Client: The target is dTDP-4-dehydrorhamnose 3,5-epimerase from Methanosarcina siciliae HI350.

Target sequence: MEVLRCDDEIFDKFGQVYLTTACPGVVKGWHYHKIQTDNFTCIRSMMKVVLYDSRENSTAYGNIMKLFVGEKNPLIMSVPPLVYHGFKGIGTGTEYFLSVPTEPYNYSEPDKYRLSPDTDQISYDTDQIPYDTDQIPYDWVLTPGLKHG

Starting binder: MSEKDFERFLDSIDINSEFGDGMSIQRKVGDEKLTIKIKSEKEKGKTRVTIELIYRRGDKKIRVSMSADIKDLKKIFEKAKKEMLEAIEKARR

A model of the two together, with the target as the first chain:
Amino acid sequence: MEVLRCDDEIFDKFGQVYLTTACPGVVKGWHYHKIQTDNFTCIRSMMKVVLYDSRENSTAYGNIMKLFVGEKNPLIMSVPPLVYHGFKGIGTGTEYFLSVPTEPYNYSEPDKYRLSPDTDQISYDTDQIPYDTDQIPYDWVLTPGLKHG
Amino acid sequence: MSEKDFERFLDSIDINSEFGDGMSIQRKVGDEKLTIKIKSEKEKGKTRVTIELIYRRGDKKIRVSMSADIKDLKKIFEKAKKEMLEAIEKARR
């Protein structure tokens, strides 16, 4: 399956490509970036993608957009800086999130910002990036006992 | 490749009247691509939206672009969808 070409309408520049996985029901998010544009898809199983526009000068400020992406609806999304994004595994098997952002990951000064999907507590995060204190008006309906975030 | 694949893709998009500028979605079906882009601008306290649908197959490119007041976003999306699907069908002959 072809994911992204440099002559695609959504392509700007190549930064890196990475893959992350989630078990069914697991939520990954909320994330946003200040510099990079994210180009991402789901290449196995299905996920629900949710976007929240936090751009203060955007005509869509405060809006929530929802998409179902995966084997049954293959597409790639381009998400600009300052737009929060997250996904929830909604298939029966492991979801494969594939991203081709416009910037490489900067290990000394990461361009990654996070907000907890659960406003009552902060989920553990293995990359040690702290959560912001803001809230997004969207209920992921988190399954207890899973490692969200 | 069936016209229904792109029709299903376009039908799956829940176009929000406040869908944000700079967000885009691309579907690939074989050697064919369909891209949806939305831009918005404020002009004198009014919000205008522009929907672009872009079809590509090799050197062929078809672009349908429509603009309206943001309250008509769903209406112009349905119109642009119809025009693009008809154009794809014609281009596949």

Consultant: All structures and binding effects here are predicted from computer models, not measured.

Client: The first trial is R56M. Binder R56, on strand 3, forms a salt bridge with target E9. Does this replacement reduce affinity?

Consultant: No, predicted affinity stays about the same. Methionine only grazes target D7 and E9, while binder K37 and R63 now pair with E9. The original bridge seems dispensable. The starting design remains the template, the best so far, on which each trial builds.

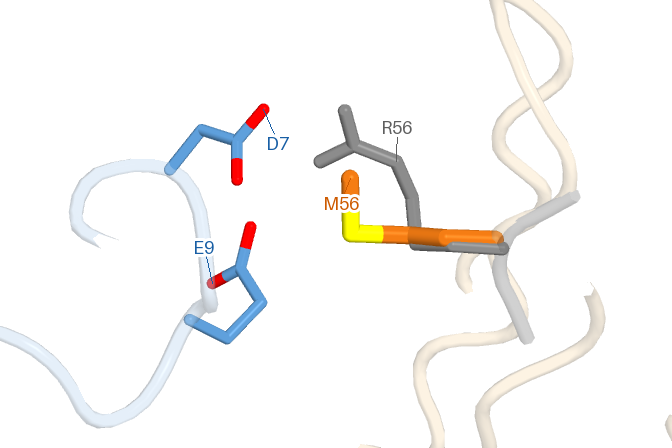
R56M near target D7 and E9, with the old side chain gray, the new one orange and target residues blue. Throughout, dashed lines are the polar contacts of just the one model drawn; only those that persist from model to model count as bonds in the text.

Client: Binder F9, on helix 1, rests against target L75. Q26, on strand 1, hydrogen-bonds to target D8 and packs against D8, I10 and I76. How would you characterise the impact of F9N with Q26L?

Consultant: The modelled bound state is destabilised, so both are dropped. Asparagine makes no lasting contact, and leucine keeps the packing and a backbone bond to I76 but cannot hydrogen-bond through its side chain. Either loss could be responsible.

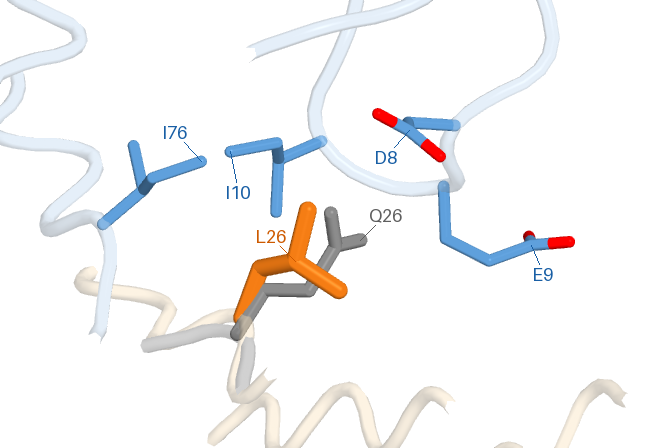
Q26L with target D8, E9, I10 and I76.

Client: Consider I54L with R56Q, on strand 3, where both original residues contact target E9. Does the pair raise, lower or preserve binding?

Consultant: It preserves predicted binding, and the template stands. Leucine still lies against E9, while glutamine merely brushes target D7. Again, the R56 bridge appears optional.

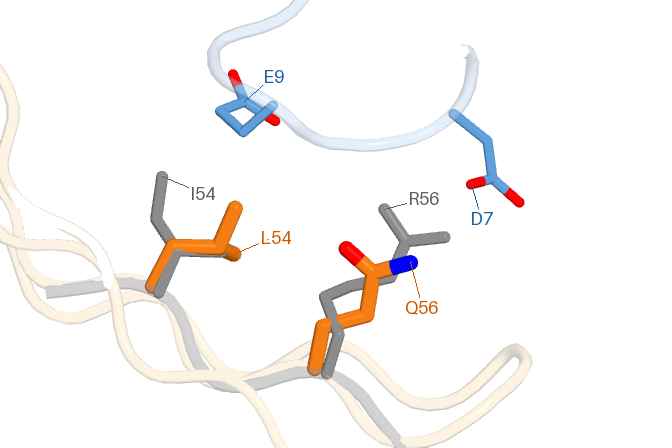
I54L and R56Q with target D7 and E9.

Client: Binder K28, on strand 1, forms salt bridges with target E2 and D8. Does K28R reduce affinity?

Consultant: No, computed affinity holds, and lysine stays. Arginine keeps the E2 bridge and bonds to that residue's backbone but loses D8, probably an even trade.

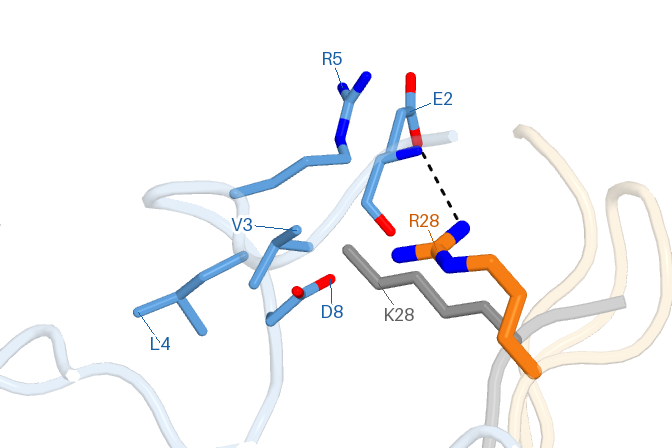
K28R with target E2, V3, L4, R5 and D8.

Client: F19, in a binder loop, lies against target M65. What does F19W do to the bound state?

Consultant: It is essentially unaltered in the model, so the template stands. Tryptophan also rests on M65, and its larger ring seems to add nothing.

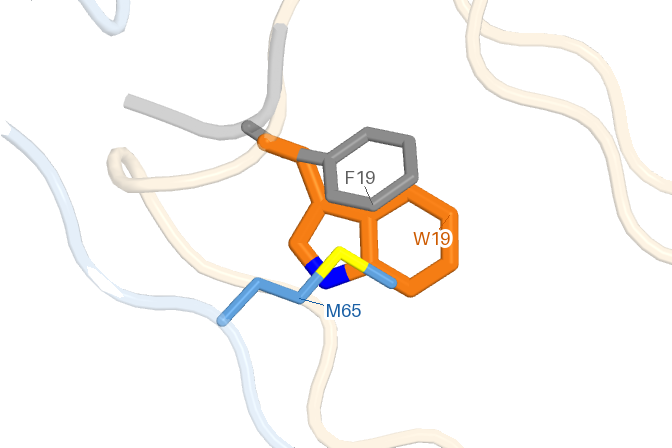
F19W beside target M65.

Client: Consider K28Y, at the lysine that pairs with target E2 and D8. Is binding raised, lowered or preserved?

Consultant: Raised, by prediction, and this becomes the template. Tyrosine packs against target M1, V3, P74, L75 and I76 and hydrogen-bonds to T41. A ring filling this largely nonpolar patch, with a partner for its hydroxyl, apparently outweighs the lost salt bridges.

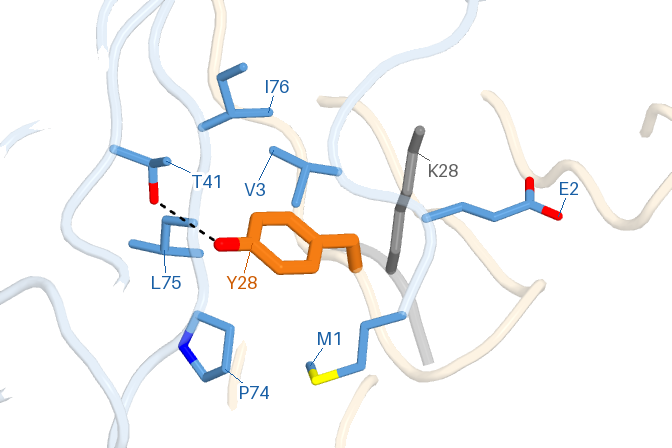
K28Y among target M1, E2, V3, T41, P74, L75 and I76.

Client: Binder K42, on strand 2, hydrogen-bonds to the backbone of target N57. Does K42R reduce affinity?

Consultant: No, expected affinity is little changed, and lysine stays. Arginine finds no stable partner, suggesting that bond contributes little.

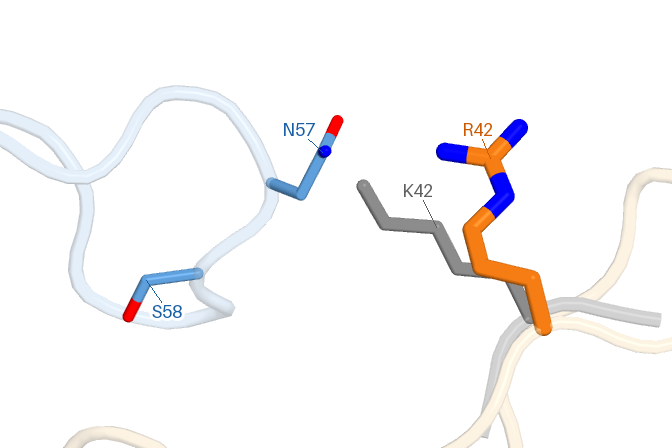
K42R near target N57 and S58.

Client: Binder loop residues E18 and F19 both lie against target M65. How do E18D and F19N together affect the bound state?

Consultant: It is predicted to be destabilised, and neither is kept. Aspartate hardly reaches M65, and asparagine only skims target A60. Short polar side chains probably cover this nonpolar surface poorly, though their effects cannot be separated.

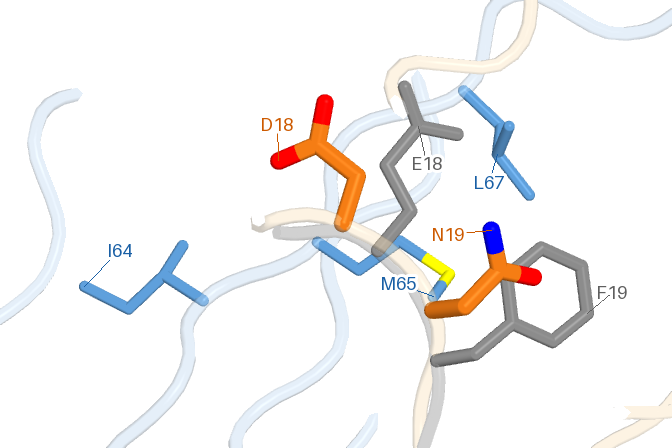
E18D and F19N with target I64, M65 and L67.

Client: Consider E18F, replacing that same glutamate against target M65. Does it raise, lower or preserve binding?

Consultant: It raises predicted binding and joins the template. Phenylalanine gains no new partner, but an uncharged ring plausibly suits methionine better than a carboxylate does.

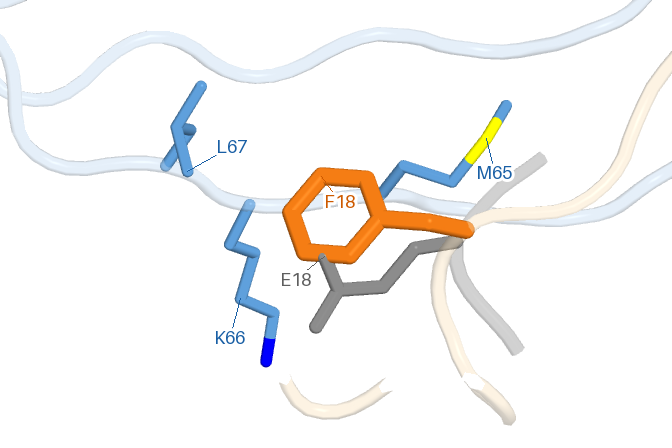
E18F with target M65, K66 and L67.

Client: With binder F18 now on target M65, does F18L reduce affinity?

Consultant: No, modelled affinity is about level, and phenylalanine stays. Leucine settles on target L67 instead, so the position may need nonpolar bulk more than an aromatic ring.

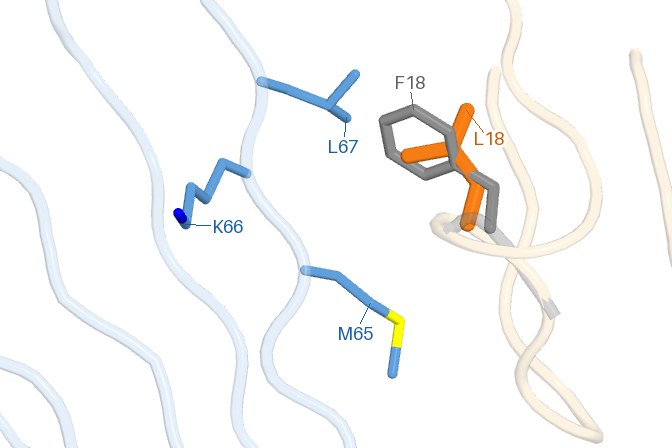
F18L with target M65, K66 and L67.

Client: Binder E41, on strand 2, has no persistent target contact. How would you characterise the impact of E41Q?

Consultant: The computed bound state is practically unaltered, and the template stands. Glutamine makes no lasting contact either, so the charge here probably matters little.

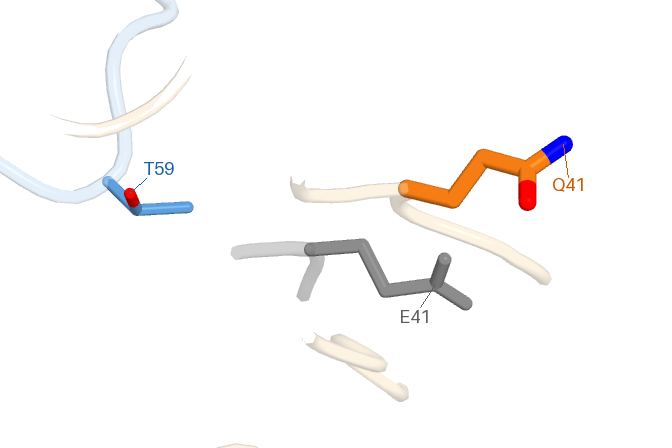
E41Q with target T59.

Client: Consider Q26V. Binder Q26 hydrogen-bonds to target D8, packs against I10 and I76, and pairs backbones with I76. Which way does binding go?

Consultant: The prediction is lower, so glutamine stays. Valine retains I10 and the backbone pairing but loses the D8 bond and I76 packing. Binder Y28 also loses target V3, T41 and P74. Glutamine's reach and amide likely both help, and may steady the tyrosine.

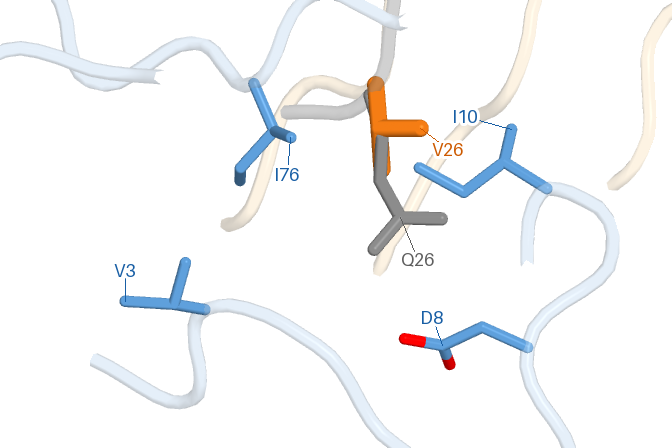
Q26V with target V3, D8, I10 and I76.

Client: Binder F19 now rests on target A60, and G30, in another loop, pairs backbones with target E2. Does F19L with G30Y reduce affinity?

Consultant: No, predicted affinity rises, and both enter the template. Leucine packs against target L51, D53, N63 and M65, with a backbone bond to R55. Tyrosine keeps the E2 bond. Leucine's branched shape may fit better than a ring, but neither replacement is tested alone.

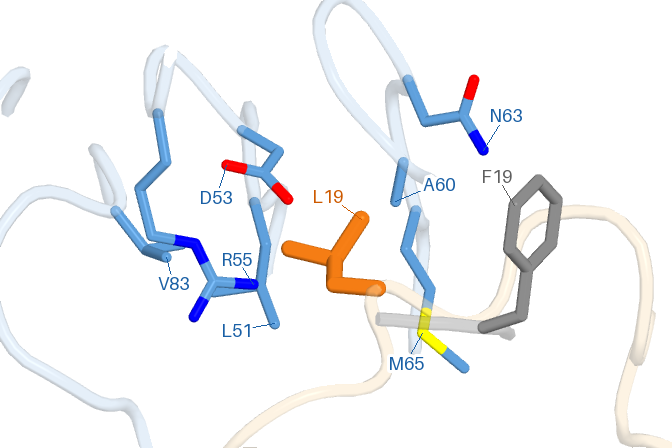
F19L with target L51, D53, R55, A60, N63, M65 and V83.

Client: Binder R27, on strand 1, hydrogen-bonds to target N73 and lies against N73, P74 and L75. S40, on strand 2, touches and hydrogen-bonds to target T59. How do R27M and S40T together affect the bound state?

Consultant: The modelled bound state is stabilised, and both are carried forward. Methionine keeps P74 and L75, and threonine keeps T59. Binder Y28 gains a backbone bond to target P74, while binder I25 and Y30 reach target M77 and M1, respectively. Strand 1 may sit more snugly, though the credit cannot be divided.

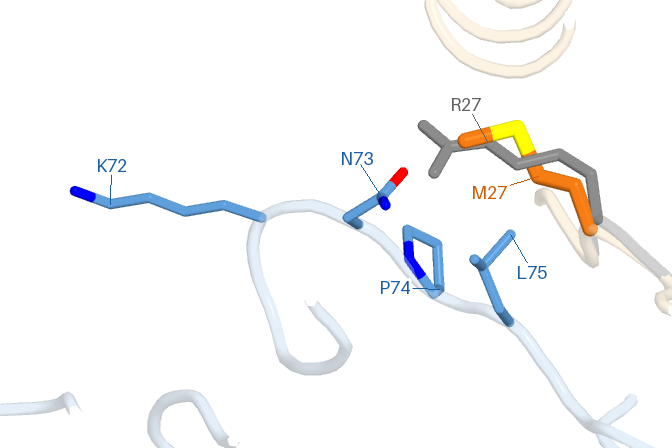
R27M with target K72, N73, P74 and L75.

Client: Consider S17R, in a binder loop where serine just grazes target N63, I64 and M65. Is binding raised, lowered or preserved?

Consultant: Preserved, in the model, and serine stays. Arginine only skims the same residues, so its length and charge seem to go unused.

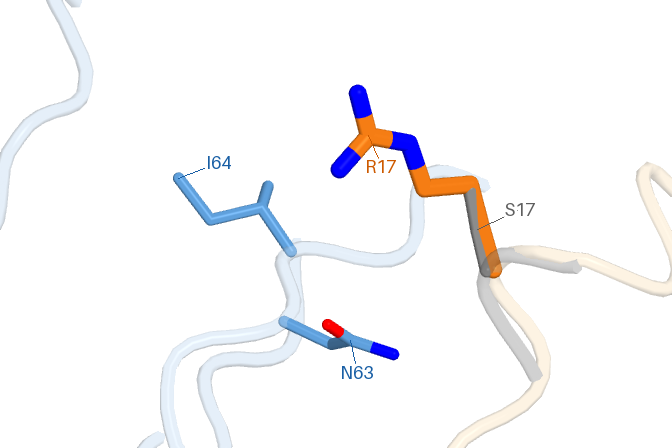
S17R near target N63 and I64.

Client: Binder Y28 covers target M1, E2, V3, T41 and P74 to I76. Y30 touches M1 and pairs backbones with E2. Does Y28K with Y30G reduce affinity?

Consultant: Yes, predicted affinity falls, and both tyrosines stay. Lysine contacts only E2, regaining a salt bridge, and glycine loses steady contact. Vacating the nonpolar patch probably costs binding, consistent with K28Y alone, while Y30's share remains uncertain.

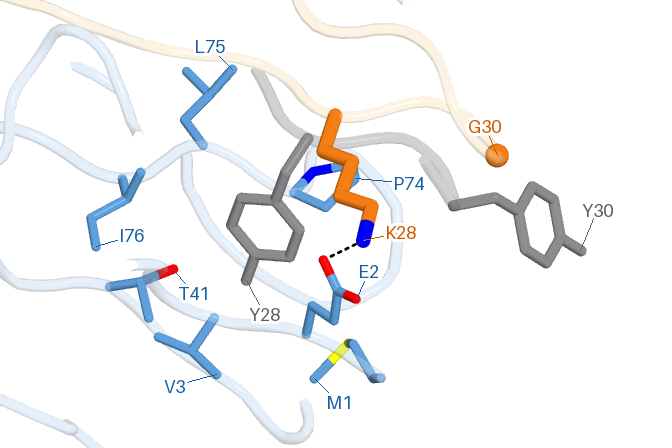
Y28K and Y30G with target M1, E2, V3, T41, P74, L75 and I76.

Client: Which design is best overall?

Consultant: The template carrying E18F, F19L, R27M, K28Y, G30Y and S40T. It is predicted to bind far better than the start, with a confidently modelled interface.

Final binder: MSEKDFERFLDSIDINSFLGDGMSIQMYVYDEKLTIKIKTEKEKGKTRVTIELIYRRGDKKIRVSMSADIKDLKKIFEKAKKEMLEAIEKARR

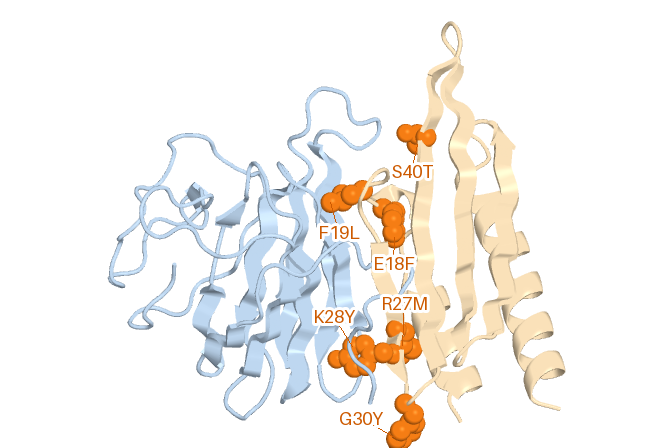
The final complex, with the target pale blue, the binder pale orange and side chains that differ from the start as orange spheres.

Client: What does this target want from a binder?

Consultant: The predictions favor a strand whose backbone pairs with target P74, I76 and S78, with nonpolar binder residues M23, I25 and M27 covering target L51, M65, L67, L75 and M77. The clearest preferences are tyrosine at binder 28, filling the patch by target T41, glutamine at 26, reaching target D8, and phenylalanine or leucine at 18, near target M65 and L67. L19, M27, Y30 and T40 are supported only as members of pairs.

They disfavor valine at 26, a positive side chain in place of Y28, and short polar residues at 18 and 19 together. The replacements tried at binder 17, 41, 42, 54 and 56 make little predicted difference. Well-fitted nonpolar packing, held by a few hydrogen bonds, appears to matter more here than salt bridges.